The target is a protein from Gammaproteobacteria that contains an IS200-like transposase domain.

Target sequence: MKISRNATRPQHIYCDNTAYFITAATWQHRRILNNTIKTELIKLLQEVFAEYKWSLNAWVILDNHYHVLCQSKKGKDLSKIINKVHNLSAQSIATPLPTKEKVWYNYWDYCPRDKKDYNIRLCYLLNNPVKHGYVSDLHDWPWSSFHELYKTTGREALQKKFKEYSDYRSLELAEDA

The starting design is a minibinder of 75 residues: MVRIVEDDDNNLFVIFFDDEGFISEYVQFLIDEDEDASLEELLDVVFDGIRDEGIRASRRIRRAIRRYFRRRLGL

Here is the predicted structure of the unmutated complex.
Amino acid sequence: MKISRNATRPQHIYCDNTAYFITAATWQHRRILNNTIKTELIKLLQEVFAEYKWSLNAWVILDNHYHVLCQSKKGKDLSKIINKVHNLSAQSIATPLPTKEKVWYNYWDYCPRDKKDYNIRLCYLLNNPVKHGYVSDLHDWPWSSFHELYKTTGREALQKKFKEYSDYRSLELAEDA
Amino acid sequence: MVRIVEDDDNNLFVIFFDDEGFISEYVQFLIDEDEDASLEELLDVVFDGIRDEGIRASRRIRRAIRRYFRRRLGL
Repeated sequence: MKISRNATRPQHIYCDNTAYFITAATWQHRRILNNTIKTELIKLLQEVFAEYKWSLNAWVILDNHYHVLCQSKKGKDLSKIINKVHNLSAQSIATPLPTKEKVWYNYWDYCPRDKKDYNIRLCYLLNNPVKHGYVSDLHDWPWSSFHELYKTTGREALQKKFKEYSDYRSLELAEDA
Repeated sequence: MVRIVEDDDNNLFVIFFDDEGFISEYVQFLIDEDEDASLEELLDVVFDGIRDEGIRASRRIRRAIRRYFRRRLGL
């Protein structure tokens, strides 16, 4: 065995017991995730992540993409988890389409580098419905783990987090453009 | 702490974690199974890559990396 330095960017990094921020987009960013599909997708994310023993810490679903913040168990299961969610959800999404077009385009994963980076990503995720102009108040977007976090941590704790990690407003993700 | 991960595309990652379990830094290498190198030649490449990224590896971390590659080579 011999090794050499590799400067190319990897498609995915598979790490056990680590935080992941995942973004997935529909083919051509088409707004095909209706309210019924969003509700089904939330259930699939919760069930499949639990099946692989990954902790699903936060999520948000928009009309053409979603974000999750999670904790891995076996990092090698990343592709299996996402592919299973996309395969099962694609049956419901593809049924009303006139052709057998691709439903999902791709997904991107990122491991936050520290606690600050994690919380910036969390705030970015939770604020995504406002960022994209769907609502002006996060309480008005049903397809978000914001509501669960609001109930469990309280209003003041969440407001402090958004204030402390305000750099989320300047975070620009190419996959979310 | 440090972990070494190999994937199915012949990539080897030396991954550094902070005290809270986040990936703070990593260095990527390519594996060639068809060629052979000594343990010391292999470690020279690894430690040069770590240093080139500006990463400080403690004696404990360096020993853990050496232990991984000894096992990987069957030594």

The site comprises the target's N-terminal strand (Met1 to Arg5), the following loop and short strand (Asn6 to Ala19), and a patch from Cys111 to Tyr118. The binder's third strand pairs with the N-terminal segment through backbone hydrogen bonds. All structures and binding changes here come from computation, with nothing measured. Each candidate is made by mutating the incumbent, the best binder so far, and is compared with it.

Problem: What happens when the binder's third strand takes Gln28Met and Leu30Phe together?

Solution: Predicted affinity increases, and this candidate becomes the incumbent. Like the glutamine, Met28 makes a backbone hydrogen bond with target Asn6 and packs against target Asn6 and Pro10. Phe30 keeps the backbone bond to target Ser4, and binder Tyr26 gains contact with Pro10. A nonpolar methionine may suit the proline ring better than an amide does, but neither mutation can be credited alone.

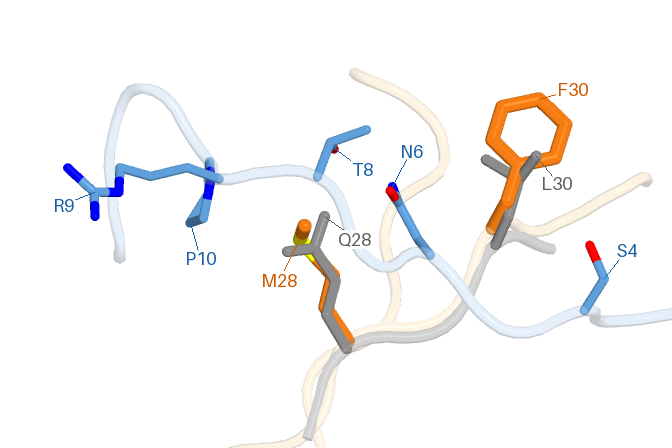
Gln28Met and Leu30Phe near target Ser4, Asn6 and Pro10, with old side chains in gray, new ones in orange and target residues in blue. These views use one predicted model apiece and draw its polar contacts as dashes; the text follows the consensus of the predictions, so the two can differ.

Problem: How does the binder fare with Ile23Ser in a loop and Met28Tyr in the third strand?

Solution: It ranks far worse. Ile23 rests against target Cys15, Thr18 and Cys111, whereas the small, polar serine only grazes that region. Tyr28 reaches target Arg9 but loses the backbone bond to target Asn6. Contacts shift elsewhere too, and a new salt bridge from binder Asp52 to target Arg5 does not rescue the design. Either mutation could be responsible.

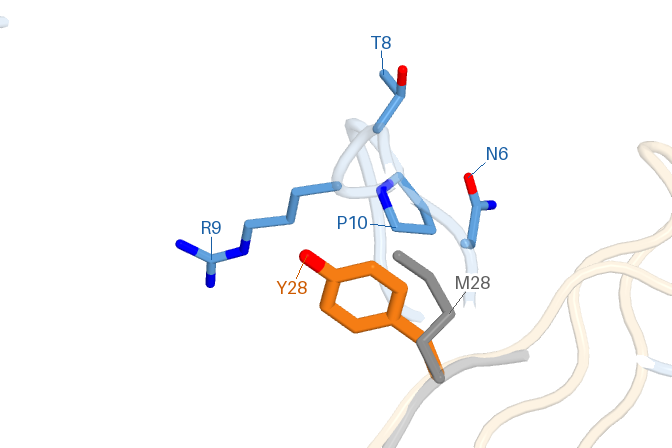
Met28Tyr beside target Asn6, Thr8, Arg9 and Pro10.

Problem: What does Phe69Asn do in the binder's second helix?

Solution: Predicted affinity falls sharply. Phe69 lies against target Met1 and Ile3, and with asparagine the binder can no longer be placed reliably. A polar amide is probably a poor fit among these hydrophobic side chains, and it may also disturb the binder's own core.

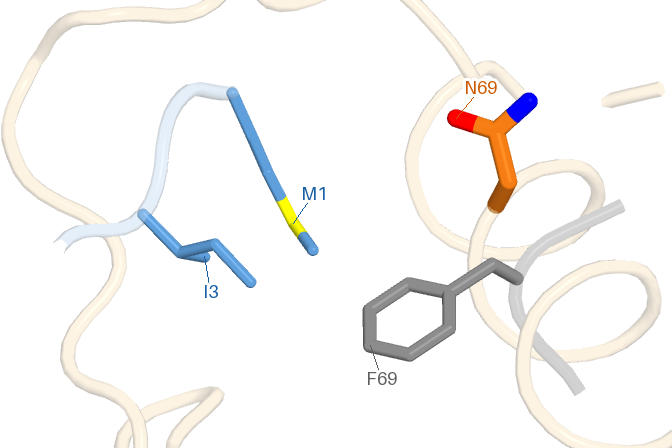
Phe69Asn, laid onto the incumbent's pose, with target Met1 and Ile3.

Problem: What follows from pairing Ile23Ala with Asp36Trp?

Solution: This candidate ranks much worse and has no dependable binding arrangement. Alanine has little of the bulk that Ile23 sets against target Cys15, Thr18 and Cys111. Tryptophan replaces an aspartate that hydrogen-bonds to the backbone of target Met1. Both candidates that shrink Ile23 do badly, which hints that its size matters, though each carries another mutation.

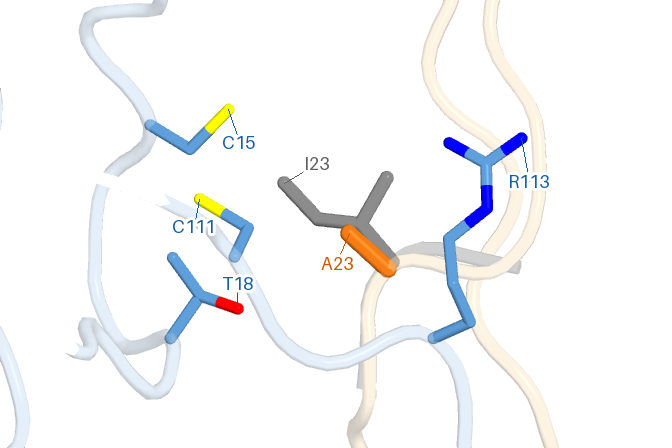
Ile23Ala with target Cys15, Thr18, Cys111 and Arg113.

Problem: How does the binder respond to Glu20Gln, which removes a negative charge from a loop?

Solution: Predicted affinity is essentially unchanged, so the incumbent stays. Glu20 only brushes target Lys115, while glutamine packs against it. The opposite charges form no salt bridge in the incumbent, so there is apparently little to lose by neutralizing the glutamate.

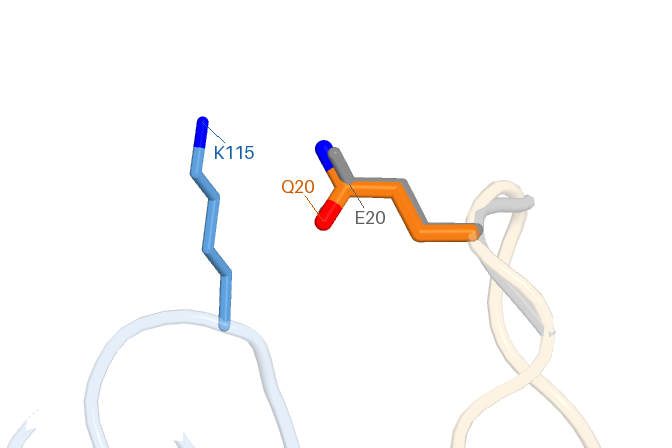
Glu20Gln next to target Lys115.

Problem: Where do Ile15Tyr in the second strand and Ala37Phe in the fourth leave the binder?

Solution: Predicted affinity is much lower. Tyr15 keeps the isoleucine's contact with target Cys15 and adds target Ile13. Phe37 retains the alanine's backbone bond to target Met1 and its packing on target Lys2, and binder Glu35 gains a salt bridge to that lysine. These contacts do not explain the drop, although strain from the larger rings is a possibility.

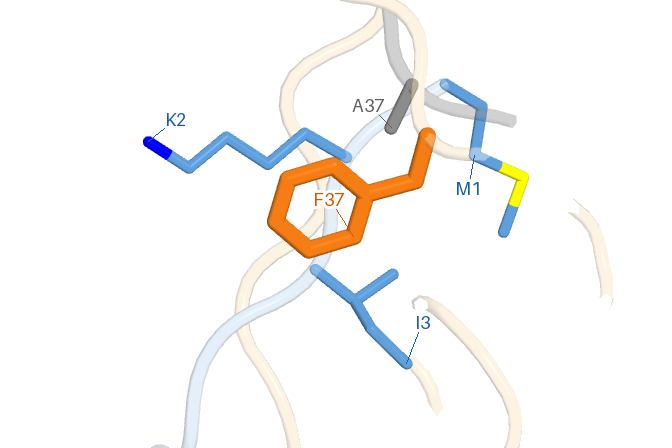
Ala37Phe beside target Met1, Lys2 and Ile3.

Problem: What is the effect of Glu53Thr in the binder's first helix?

Solution: The candidate ranks about the same and is not kept. Glu53 packs against target Arg5 and forms a salt bridge with it, while the shorter, neutral threonine scarcely reaches it. The bridge seems to contribute little, perhaps because water competes for both charges.

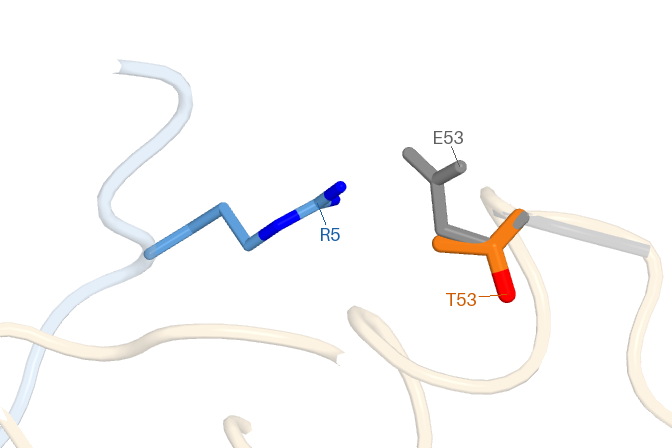
Glu53Thr with target Arg5.

Problem: How do Gly21Leu and Ala37Leu work out together?

Solution: Predicted affinity decreases. Gly21 makes a backbone hydrogen bond to target Thr18. Leucine there bonds to the backbone of target Ala19 instead and packs against target Thr18, Ala19 and Gln71. Leu37 keeps the alanine's contacts, while binder Val45 loses touch with target Ser4. The loop may need glycine's backbone freedom, but the cost could equally come from position 37.

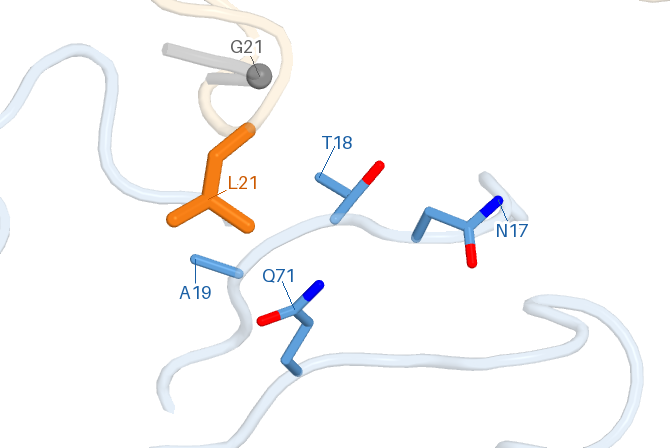
Gly21Leu with target Asn17, Thr18, Ala19 and Gln71.

Problem: What comes of Arg72Leu in the binder's second helix?

Solution: It ranks worse. Both side chains pack against target Met1, and binder Ile31 now touches that methionine too, so the contacts offer no clear reason. Arginine's length or charge may help in a way that leucine cannot, even beside a hydrophobic partner.

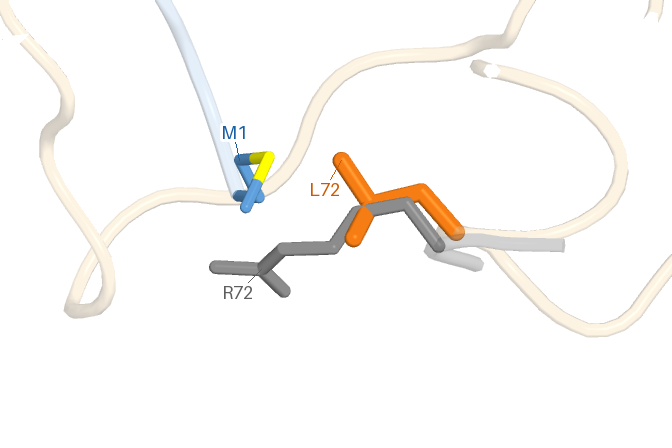
Arg72Leu against target Met1.

Problem: What does the binder's loop make of Phe22Met?

Solution: Predicted affinity drops steeply, and the binder's placement becomes uncertain. Phe22 nestles against target Ala19, the stretch from Pro112 to Lys115, and Tyr118. Methionine is also hydrophobic, but it is narrower and more flexible, so this patch probably needs the broad, rigid face of a ring.

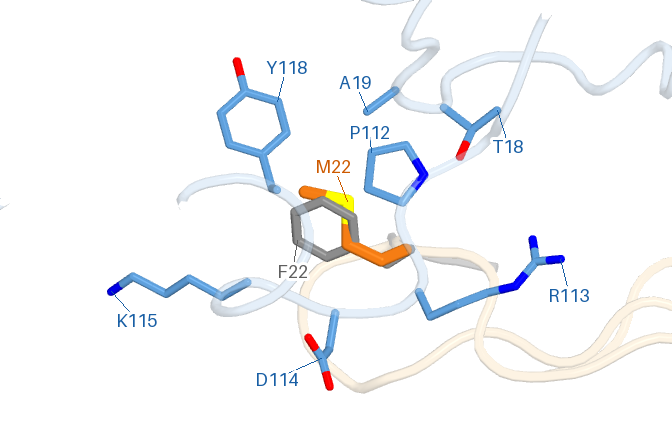
Phe22Met with target Ala19, Pro112 to Lys115, and Tyr118.

Problem: What happens when Met28Gln is combined with its neighbor Phe29Ser?

Solution: The candidate ranks far worse, with no trustworthy model of the complex. Met28 lies against target Asn6 and Pro10, and Phe29 covers target Ile3, Ser4 and Arg5. The starting design engages the target with Gln28, so losing the ring at position 29 is the likelier cause, though it is not tested alone.

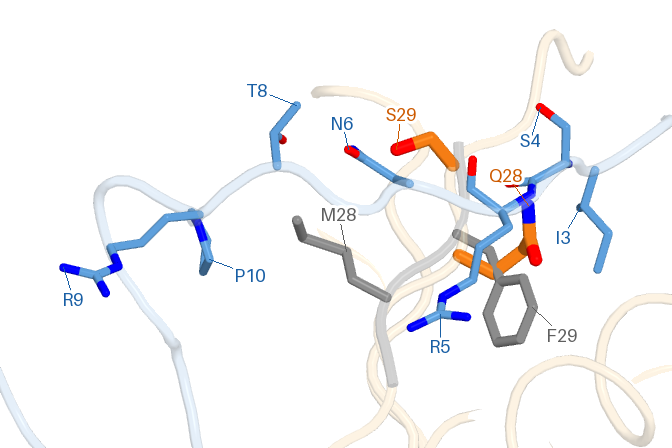
Phe29Ser and Met28Gln, laid onto the incumbent's pose, along target Ile3 to Asn6 and Thr8 to Pro10.

Problem: How does Arg3Gln in the binder's first strand affect the design?

Solution: Predicted affinity is higher, making this the new incumbent. Glutamine preserves the arginine's hydrogen bond to the backbone of target Asp16 and also packs against that residue. Binder Phe17 gains contact with target Thr18 as binder Ile23 loses it, and binder Val45 leaves target Ser4. A backbone bond needs no charged partner, and the shorter amide may simply fit more snugly.

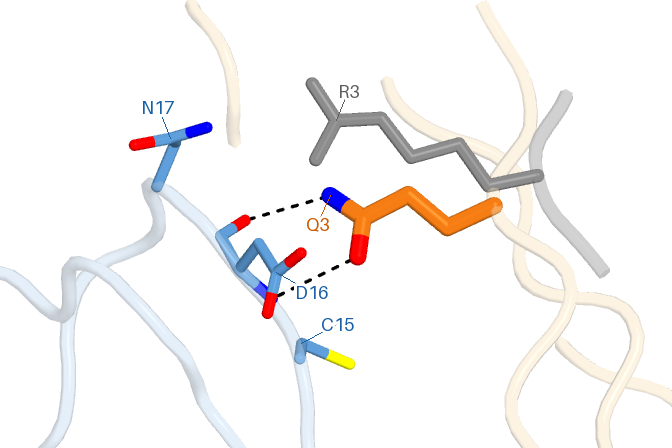
Arg3Gln beside target Cys15, Asp16 and Asn17.

Problem: What does adding a hydroxyl through Phe13Tyr do in the second strand?

Solution: Predicted affinity decreases greatly. Either ring packs against target Pro10, so the contacts do not account for the loss. The hydroxyl may be crowded, or buried without a hydrogen-bonding partner.

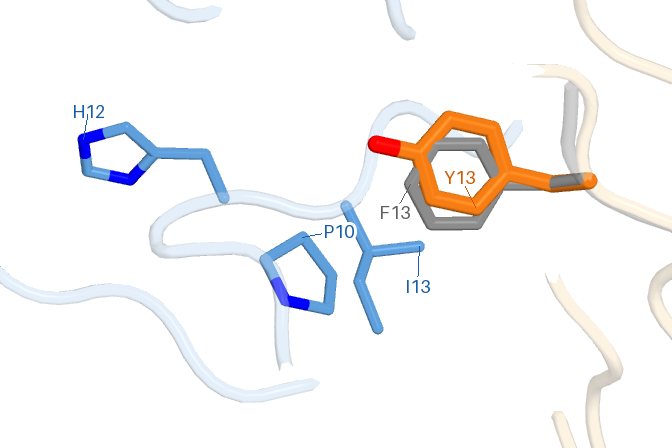
Phe13Tyr near target Pro10, His12 and Ile13.

Problem: How does Asn11His, in the same strand, compare with the incumbent?

Solution: It ranks worse. Asn11 hydrogen-bonds to target Asn6, while histidine makes only glancing contact. Although histidine can form hydrogen bonds, its ring probably cannot put a donor or acceptor where the small amide does.

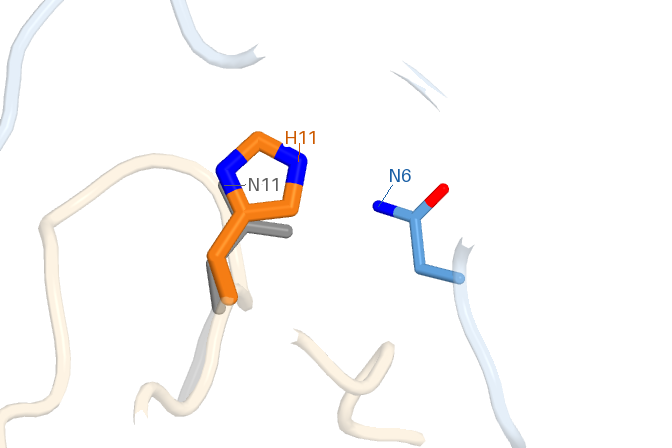
Asn11His with target Asn6.

Problem: What is the outcome of Phe69Val in the second helix?

Solution: Predicted affinity hardly moves, and the incumbent stays. Phe69 now packs against target Ile3, whereas valine holds no lasting contact with the target. That contact therefore looks dispensable. Set beside the earlier asparagine, this suggests that nonpolar character matters more than size here, perhaps for the binder's own fold.

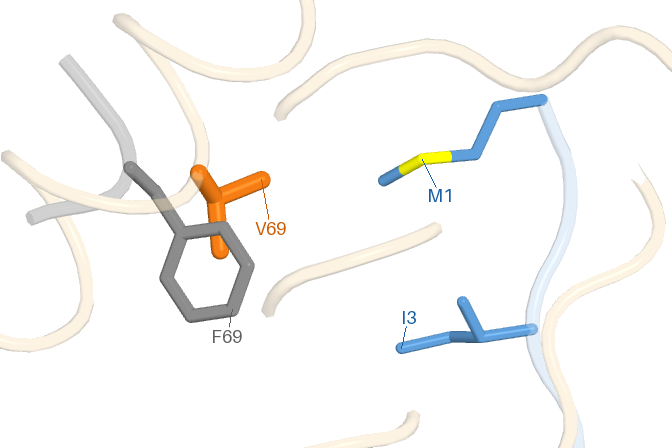
Phe69Val with target Met1 and Ile3.

Problem: What results from Asp18Tyr in a loop together with Met28Thr?

Solution: Predicted affinity is far lower. Asp18 only skims target Arg113, and tyrosine finds no steady partner. Thr28 keeps its contacts with target Asn6 but lacks methionine's reach to target Thr8 and Pro10. Binder Asn11 also loses its bond to Asn6, and binder Phe13 comes away from Pro10. A loosened hold on this target loop is a plausible cause, though the tyrosine may contribute.

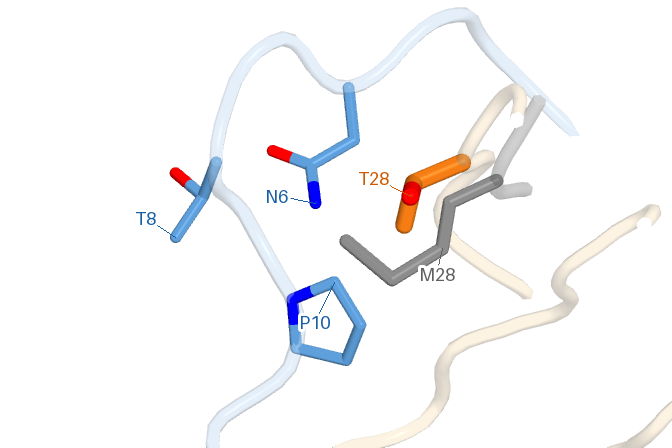
Met28Thr beside target Asn6, Thr8 and Pro10.

Problem: What does Val46Ala do in the binder's first helix?

Solution: The candidate ranks better and takes over as incumbent. Valine and alanine both lie at the fringe of target Ile3, and binder Asp36 loses its hydrogen bond to the backbone of target Met1. Nothing in these contacts explains the gain. Alanine favors helices more than valine does, which may help the binder hold its shape.

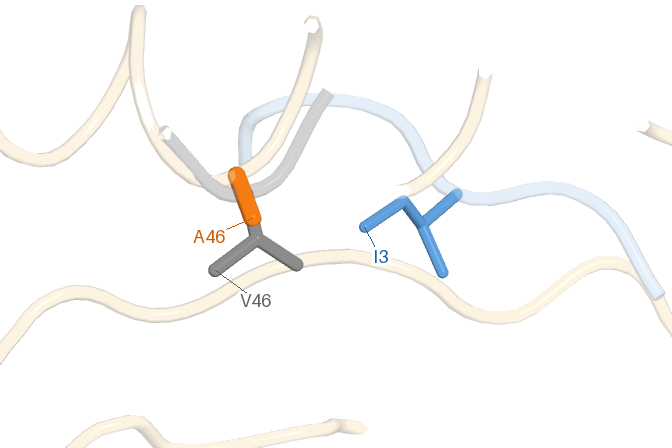
Val46Ala near target Ile3.

Problem: How does the binder fare with Ala37Leu and Leu42Phe?

Solution: It ranks much worse. Leu37 keeps the backbone bond to target Met1 and the packing on target Lys2. Phe42, like the leucine, touches target Met1, Lys2 and Ile3, while binder Phe30 loses contact with target Arg5. The added bulk may crowd the end of the target's strand. Every candidate that enlarges Ala37 ranks worse, but always with a second mutation present.

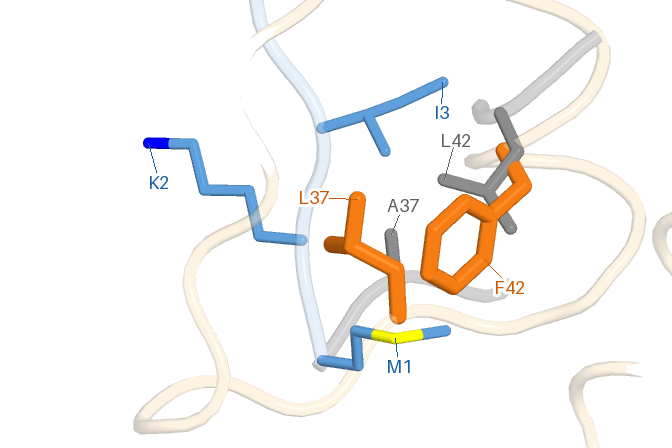
Leu42Phe and Ala37Leu with target Met1, Lys2 and Ile3.

The best design overall carries Arg3Gln, Gln28Met, Leu30Phe and Val46Ala. It ranks far better than the start, and its interface is predicted with confidence.

Final sequence: MVQIVEDDDNNLFVIFFDDEGFISEYVMFFIDEDEDASLEELLDVAFDGIRDEGIRASRRIRRAIRRYFRRRLGL

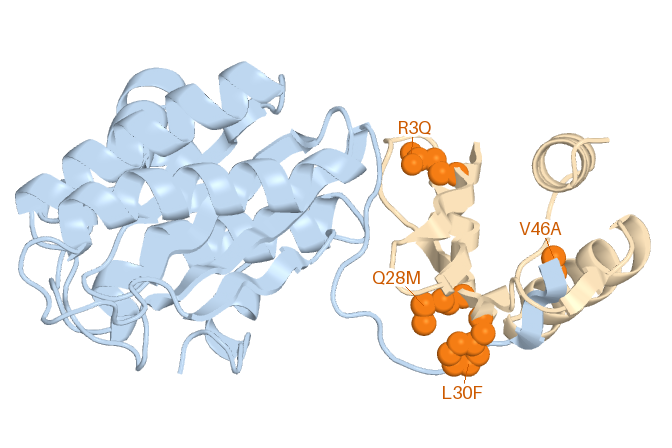
The final complex, with the target in pale blue, the binder in pale orange and side chains that differ from the start as orange spheres.

Against this target, the predictions favor a binder that pairs its backbone with the N-terminal segment, here through positions 28, 30, 32, 35 and 37, and surrounds that pairing with well-fitted nonpolar side chains. They favor phenylalanine at binder position 22 for the target's Pro112 to Tyr118 patch, and at position 13 for target Pro10. On evidence from paired mutations, they also support Met28 with Phe30, Phe29 over target Ile3 to Arg5, and Ile23 against target Cys15 and Cys111.

Among polar contacts, the predictions prefer amides, with binder Gln3 at target Asp16 and binder Asn11 at target Asn6. Binder Arg72 does better than leucine beside target Met1, while the charges at binder positions 20 and 53 appear optional. In the helices, position 46 favors alanine and position 69 a nonpolar residue. The changes to avoid are a hydroxyl on Phe13, loss of the ring at position 22, asparagine at position 69 and, less certainly, a smaller residue at position 23 or extra bulk at positions 15, 21, 37 and 42.